# Replacements in a nanobody directed at a PemK/MazF family toxin

The target was a type II toxin-antitoxin system PemK/MazF family toxin from Bacteroidota.

Target sequence: MVINQYDVALVSSEPTAGGDVRPPRPCVIISPNEMNRQVDTLVVAPMTVTSKSYPSRVPVRSNGHTGWVVLDQIRTVDRQQVSQVLGRLSQDETDEIKQVIKELFVD

Starting nanobody (VHH), numbered sequentially along the chain: QVQLQESGGGLVQPGGSLRLSCAASGSVSSLNMVGWYRQPPGKQREWVATILSDGTLYYADSVKGRFAISRDNAKNTVYLQMNDLKPEDTAVYYCNALRGLSYSWGQGTQVTVSS

Predicted structure:
Amino acid sequence: MVINQYDVALVSSEPTAGGDVRPPRPCVIISPNEMNRQVDTLVVAPMTVTSKSYPSRVPVRSNGHTGWVVLDQIRTVDRQQVSQVLGRLSQDETDEIKQVIKELFVD
Amino acid sequence: QVQLQESGGGLVQPGGSLRLSCAASGSVSSLNMVGWYRQPPGKQREWVATILSDGTLYYADSVKGRFAISRDNAKNTVYLQMNDLKPEDTAVYYCNALRGLSYSWGQGTQVTVSS
């Protein structure tokens, strides 16, 4: 499976303590393609359908529906946790994500 | 855009059963995920159950063994069979679906479990 930066993919969750297994959720691939090709881990930001408007969260629209990229919950996952690639974000959405990442982690 | 419509809610006594339906405007087999959520009075919406396109099933611990999610591709409908209902199951039940990058929500159906 080819996984590219700024793809949206279904990412499975690890079971919690107590054994509650949650369904996979859509996540944006944040890691650069050089790493995506060579390393068994990916860096992702989850997406959610409901959110308050925080500076760390980027609104995205697809077919009239609003969702959020949750950059305050960026994390690593094992490549094997990715089951499907659902699509890609627009250039405007990826540009906004880059700006927020810069604000959160660089400055 | 997929349109979803829930039905099958109602008033039921504790220990009773209901089957909720989520009818999709398009092919239900094309949906990556379909989930049931509920919003109890005065509380936040919470996840109940999910079925993936490959048939994999997920349940919240609070409903395991009592609820069953299923899909009928011929009728373009996802079901939630709810057995051994308890007052704590009282909520507005919503289905949602993911196709590609697009989420859709239904309008909800009320389930009331009252003695």
């Amino acid at each position: 499976m080819v996984i590219n930066q700024y793809d949206v993919a279904l990412v499975s969750s690890e079971p919690t303590a107590g054994g509650d297994v949650r369904p996979p959720r859509p996540c944006v691939i944040i890691s650069p393609n050089e790493m995506n090709r060579q390393v068994d881990t990916l860096v992702v930001a989850p997406m959610t359908v409901t959110s308050k408007s925080y500076p760390s969260r980027v609104p995205v629209r697809s077919n009239g529906h609003t969702g959020w990229v949750v950059l305050d919950q960026i994390r690593t996952v094992d490549r094997q946790q990715v089951s499907q690639v659902l699509g890609r974000l627009s250039q405007d959405e990826t540009d906004e994500i880059k700006q927020v990442i810069k604000e959160l982690f660089v400055d | 855009q997929v349109q979803l419509q829930e039905s099958g809610g109602g008033l039921v006594q504790p220990g009773g059963s209901l089957r909720l339906s989520c009818a999709a405007s398009g092919s239900v087999s094309s949906l990556n995920m379909v989930g049931w959520y509920r919003q109890p009075p005065g509380k936040q919406r919470e996840w109940v159950a999910t079925i993936l396109s490959d048939g994999t099933l997920y349940y919240a611990d609070s409903v395991k063994g009592r609820f069953a999610i299923s899909r009928d591709n011929a009728k373009n409908t996802v079901y939630l069979q709810m057995n051994d209902l308890k007052p704590e199951d009282t909520a507005v039940y919503y289905c949602n679906a993911l196709r590609g990058l697009s989420y859709s929500w239904g309008q909800g159906t009320q389930v009331t479990v009252s003695s």

All structures and binding outcomes were computed, and none was measured.

## N to I at position 32

With this replacement, binding would probably be about the same as for the template, the best design to that point and here the starting nanobody. In CDR1, N32 had hydrogen-bonded to target Q84 and packed against L86. Isoleucine, which has no polar side-chain group, only grazed these residues and target L10, while binder M33 lost contact with target P24. The template was retained.

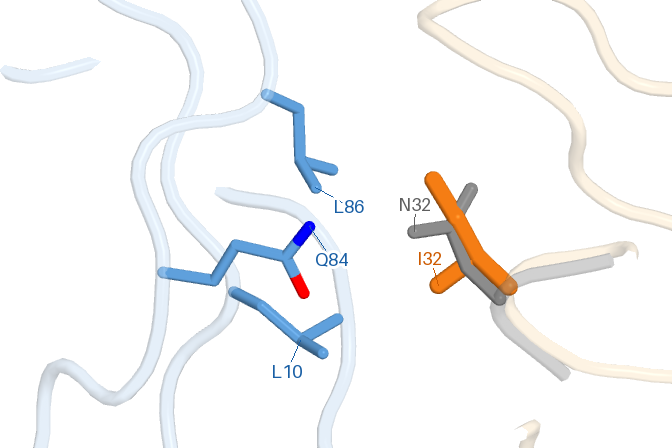
N to I at position 32 near target L10, Q84 and L86, with the old side chain gray, the new one orange and target residues blue. Here and below, any dashes link polar atoms that lie close in one sampled model; only those that persist from model to model count as bonds in the text.

## Y to N at position 58 and Y to D at position 103

Together, these replacements were very harmful to predicted binding, and no reliable pose emerged. Y58 in CDR2 had lain along the target loop from V21 to P24, and Y103 in CDR3 against target P26 and V49. Small polar side chains probably could not cover these proline-rich surfaces as aromatic rings did.

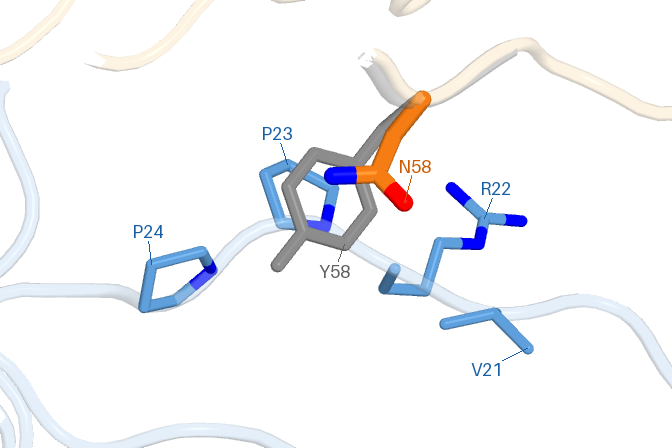
Y to N at position 58, overlaid on the template pose, with target V21, R22, P23 and P24.

## M to A at position 33, Y to L at position 58 and S to V at position 102

Set against the template, this variant was far inferior in predicted binding and could not be docked with confidence. M33 had contacted target P24, Y58 the surrounding loop, and S102 target N63. Leucine kept position 58 hydrophobic but lacked a flat ring, although the other replacements could also have caused the decline.

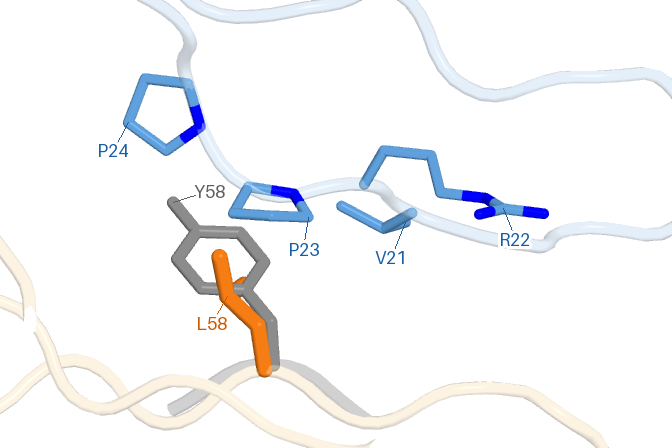
Y to L at position 58, overlaid on the template pose, with target V21, R22, P23 and P24.

## T to V at position 50 and L to Y at position 101

The modeled complex suggested that this pair tightened binding. In CDR2, valine met target P23 just as threonine had. In CDR3, L101 had reached only target V8, whereas tyrosine also packed against M47, S62 and L89 and hydrogen-bonded to the R88 backbone. Binder L98 gained contact with target P26. Tyrosine's combination of ring and hydroxyl offered the likelier explanation, though it was not tested separately. This variant became the template.

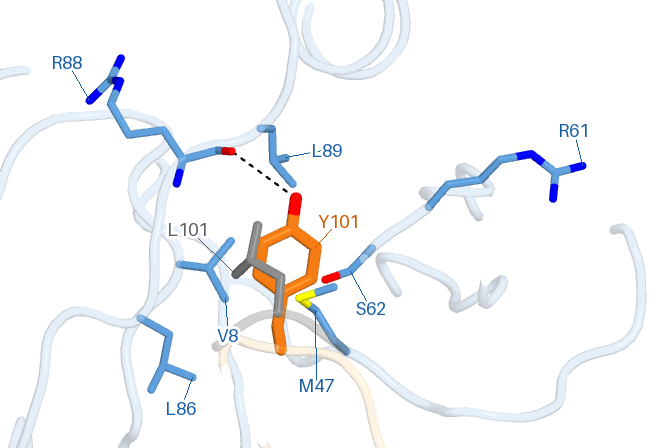
L to Y at position 101 among target V8, M47, R61, S62, L86, R88 and L89.

## N to D at position 32, L to Q at position 98 and Y to F at position 103

With these replacements, the nanobody was expected to bind much worse, and its placement was unresolved. Aspartate introduced a charge where N32 had hydrogen-bonded to target Q84, glutamine brought a polar amide to the leucine's site against target P26, and phenylalanine removed a hydroxyl from the ring beside target P26 and V49. Their contributions could not be separated.

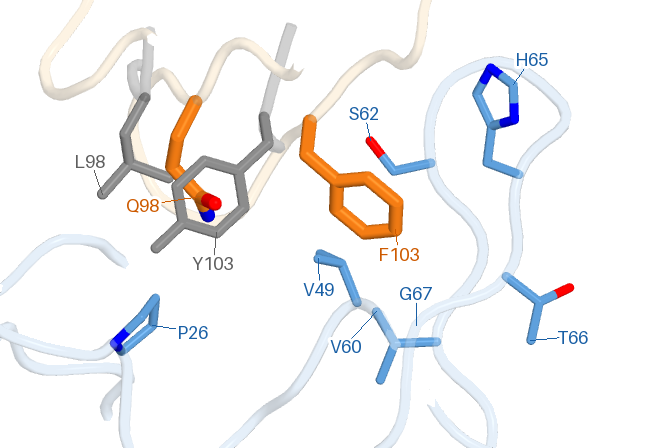
Y to F at position 103 and L to Q at position 98, with target P26, V49, V60, S62 and H65.

## M to V at position 33 and S to Y at position 53

Binding would probably be compromised by this pair. The shorter valine contacted target L10 instead of P24. In CDR2, tyrosine rested against target Q84 but lost the hydrogen bond that S53 had made to it. Either change might have outweighed the new packing.

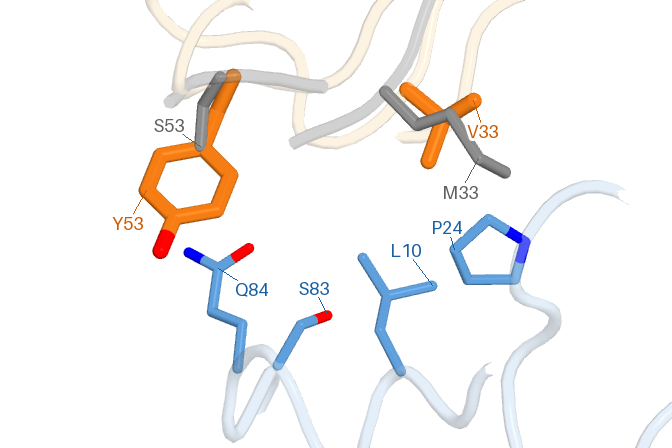
M to V at position 33 and S to Y at position 53, with target L10, P24, S83 and Q84.

## L to M at position 98 and S to Q at position 102

For predicted binding, these replacements were detrimental. Methionine kept the leucine's contact with target P26 and extended to L10 and L86. Glutamine lay against target S62 without the hydrogen bond that S102 had made to its backbone. The lost bond or methionine's greater flexibility may have offset the wider hydrophobic contact.

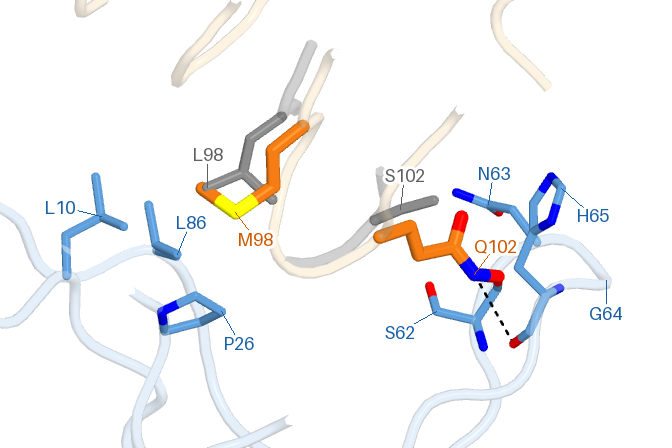
S to Q at position 102 and L to M at position 98, with target L10, P26, S62, N63 and L86.

## L to S at position 98

This variant fell far below the template in predicted binding and yielded no dependable pose. L98 in CDR3 had packed against target P26, close to L10 and L86. Because serine was the only change, the result implicated the leucine directly, probably as a filler of hydrophobic space that a small polar residue left empty.

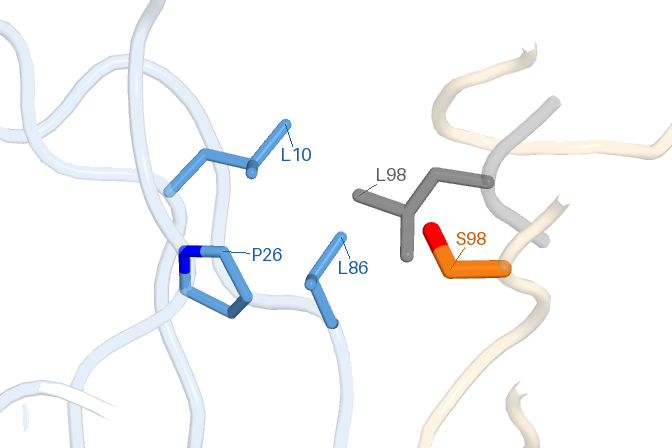
L to S at position 98 near target L10, P26 and L86.

## Y to G at position 101

The model indicated that this replacement loosened binding. Glycine lost the tyrosine's packing and its hydrogen bond to the target R88 backbone, and only brushed target V8, M47 and L86. The pose shifted, bringing binder M33, L98 and W105 against target L10, L86 and V49, respectively, and separating binder D61 from target D20. These adjustments apparently did not compensate, consistent with Y101 acting as an anchor.

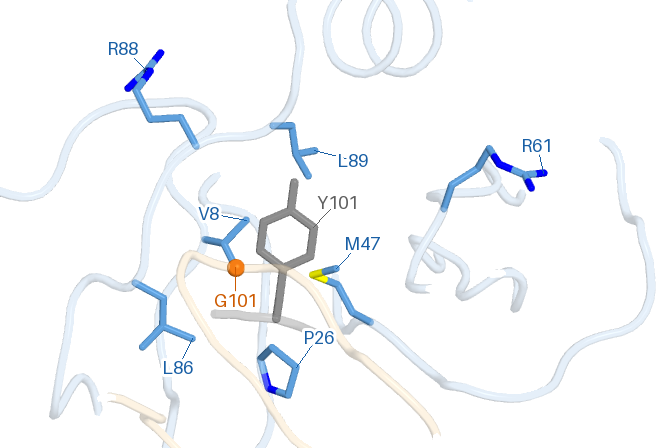
Y to G at position 101 among target V8, P26, M47, L86, R88 and L89.

## N to H at position 32, S to L at position 53 and Y to N at position 103

The nanobody was predicted to bind worse with these replacements. H32 still met target L86, but L53 made no stable contact, and the hydrogen bonds from both positions to target Q84 disappeared. N103 retained target V49 but not P26. The cost could have arisen at either patch.

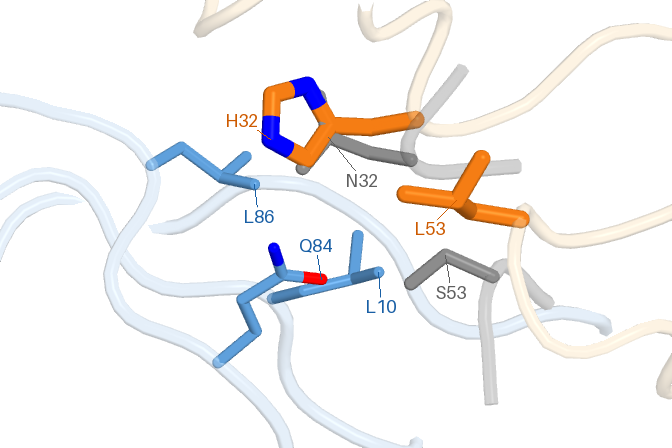
N to H at position 32 and S to L at position 53, with target L10, Q84 and L86.

## L to I at position 98, S to Y at position 102 and Y to V at position 103

This combination would probably impair binding. I98 maintained contact with target P26, and Y102 preserved the hydrogen bond to the target S62 backbone while packing against S62, N63 and H65. V103, however, reached target V49 but no longer P26. Removal of that ring was a plausible cause, as was the altered branching at position 98.

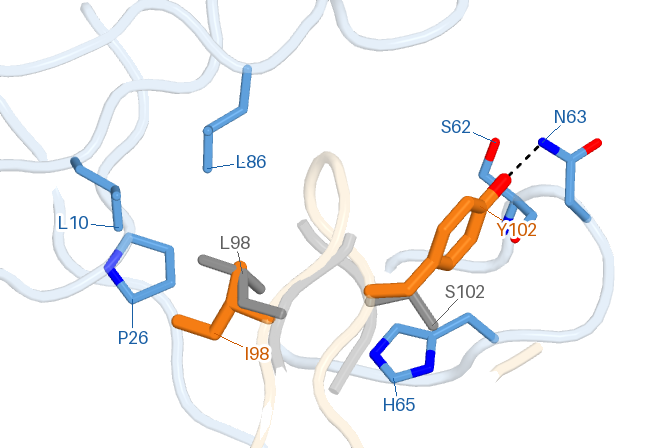
S to Y at position 102 and L to I at position 98, with target L10, P26, S62, N63, H65 and L86.

## Y to D at position 59 and Y to R at position 101

The predicted effect on binding was unfavorable. In CDR2, Y59 had only skimmed target D20 and V21, and aspartate made no lasting contact. R101 kept target V8 and L89 and formed a salt bridge with E93, but gave up M47, S62 and the hydrogen bond to the R88 backbone. Binder Q1 gained contact with target N63. The salt bridge may have been a poor exchange for the ring, although a new negative charge near target D20 could also have contributed.

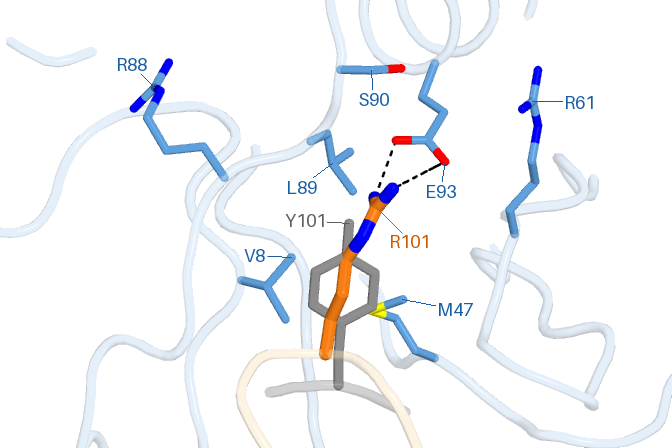
Y to R at position 101 among target V8, M47, R88, L89 and E93.

## N to I at position 32, V to T at position 50 and S to H at position 102

Compared with the template, this variant was superior in predicted binding. I32 packed against target L10 and L86, the restored T50 stayed on target P23, and H102 lay against target S62. Binder Y101 and W105 gained contact with target L86 and V49, respectively. Hydrogen bonds to target Q84 from positions 32 and 53, and to the target S62 backbone from position 102, were lost.

Better nonpolar packing may have outweighed those bonds, but no single replacement could be credited, and I32 alone had been about neutral in the starting design. This variant became the template.

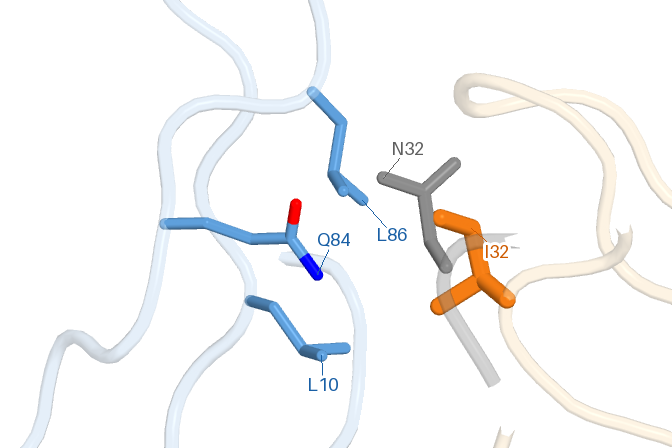
N to I at position 32 beside target L10, Q84 and L86.

## Y to D at position 103

The computed complex pointed to much looser binding. Aspartate remained against target V49 but lost the tyrosine's contact with P26. This isolated replacement suggested that the site needed broad nonpolar coverage and poorly accommodated a carboxylate, which is costly to remove from water.

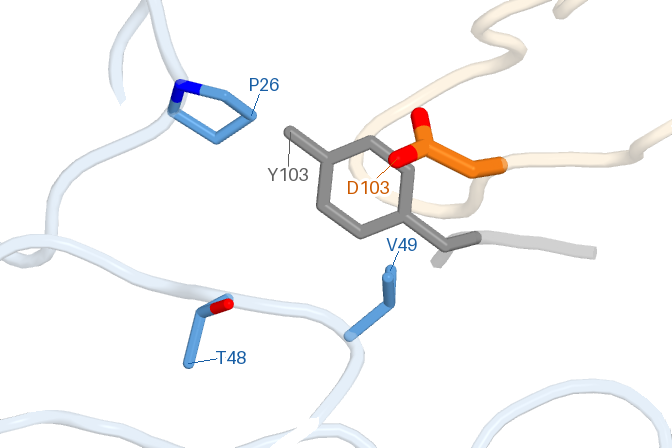
Y to D at position 103 near target P26, T48 and V49.

## L to M at position 98

With methionine here, the nanobody was expected to bind far worse. Both side chains packed against target P26, so the contacts did not explain the loss. Given the result with serine, the site appeared to need leucine's particular shape as well as its hydrophobicity.

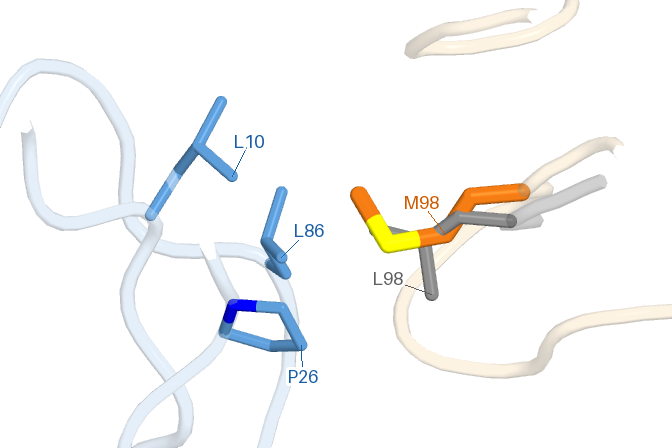
L to M at position 98 near target L10, P26 and L86.

## Y to F at position 103

Binding would probably be improved by this replacement. Phenylalanine retained the contacts with target P26 and V49, although binder Y101 lost target L86. The tyrosine hydroxyl had shown no hydrogen bond to the target, so its removal may have suited this nonpolar patch. The earlier decline in the variant containing F103 thus more likely arose from D32 or Q98. This variant became the template.

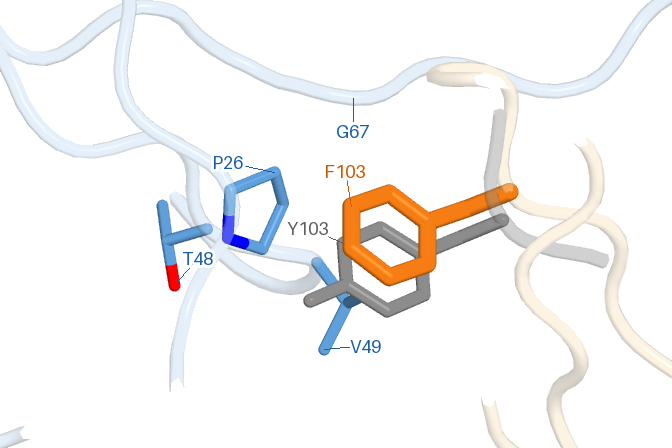
Y to F at position 103 near target P26, T48, V49 and G67.

## T to V at position 50, N to W at position 96 and F to H at position 103

These replacements were strongly detrimental to predicted binding. V50 kept target P23, and W96 in CDR3 packed against target V49, which asparagine had scarcely reached. H103 retained target V49 but left P26, contacting S62 and H65 and hydrogen-bonding to S62 and N63. Binder H102 also bonded to target S62, while Y101 gained target L86 but lost V60 and a hydrogen bond to E93. The new polar contacts apparently did not make up for the disturbed packing, whichever replacement caused it.

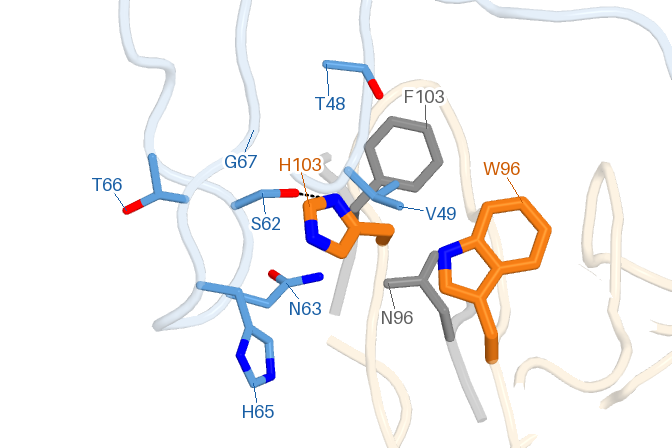
F to H at position 103 and N to W at position 96, with target V49, S62, N63 and H65.

## H to W at position 102

Relative to the template, this variant was inferior in predicted binding. Histidine had contacted only target S62, whereas tryptophan spread across M47 to V49, V60, S62 and H65 to G67, and hydrogen-bonded to the S62 and H65 backbones. Binder Q1 and Y101 also made new contacts. However, binder M33, Y37 and Y101 lost target P24, V49 and G87, respectively. The bulky indole may have gained its local fit at the expense of the wider interface.

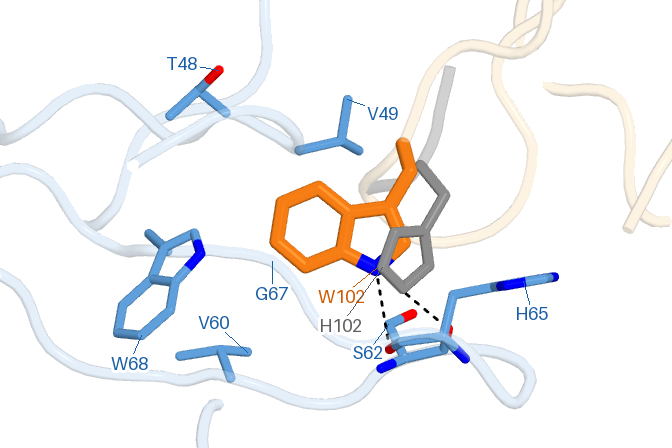
H to W at position 102, with the template overlaid on the variant pose, among target T48, V49, V60, S62, H65 and G67.

## Y to N at position 58, Y to L at position 101 and H to V at position 102

Modeling suggested that this combination greatly weakened binding, and it gave no credible pose. Y58 had covered target V21 to P24, and H102 had met target S62. Y101 had packed against target V8, V60 and G87 to L89, with hydrogen bonds to the R88 backbone and E93. Removing these rings together probably left too little to hold the nanobody in place.

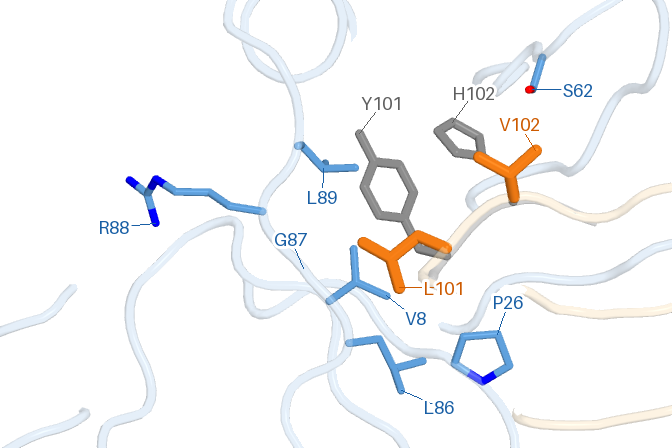
Y to L at position 101 and H to V at position 102, overlaid on the template pose, with target V8, S62, G87, R88 and L89.

## The resulting design and the preferences of the target

The best design carried I32, Y101, H102 and F103, with position 50 returned to threonine. It had a confidently modeled interface and was predicted to bind far better than the starting nanobody.

Its sequence was: QVQLQESGGGLVQPGGSLRLSCAASGSVSSLIMVGWYRQPPGKQREWVATILSDGTLYYADSVKGRFAISRDNAKNTVYLQMNDLKPEDTAVYYCNALRGYHFSWGQGTQVTVSS

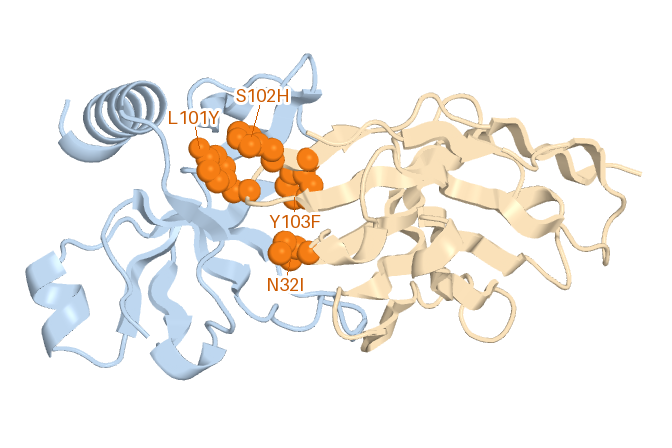
The final complex, with the target pale blue, the nanobody pale orange and side chains differing from the start as orange spheres.

The predictions favored a largely nonpolar interface centered on CDR3. Binder position 98 needed leucine against target P26, and position 103 was best served by phenylalanine across target P26 and V49. Position 101 favored tyrosine, which combined packing around target V8 and L89 with hydrogen bonds to the R88 backbone and E93. Histidine at position 102 was preferred to tryptophan beside target S62.

Outside CDR3, the predictions supported keeping binder Y58 along target V21 to P24, assisted by W47, T50, L52 and M33, although Y58 was only ever replaced alongside other residues. Isoleucine at position 32 was compatible with target L10 and L86, and hydrogen bonds to target Q84 appeared dispensable.

The predictions argued against small or polar side chains facing target P26, methionine at position 98, and removal of the rings at positions 58, 101 and 103. They also cautioned against judging a replacement by its added contacts, which repeatedly accompanied weaker computed binding.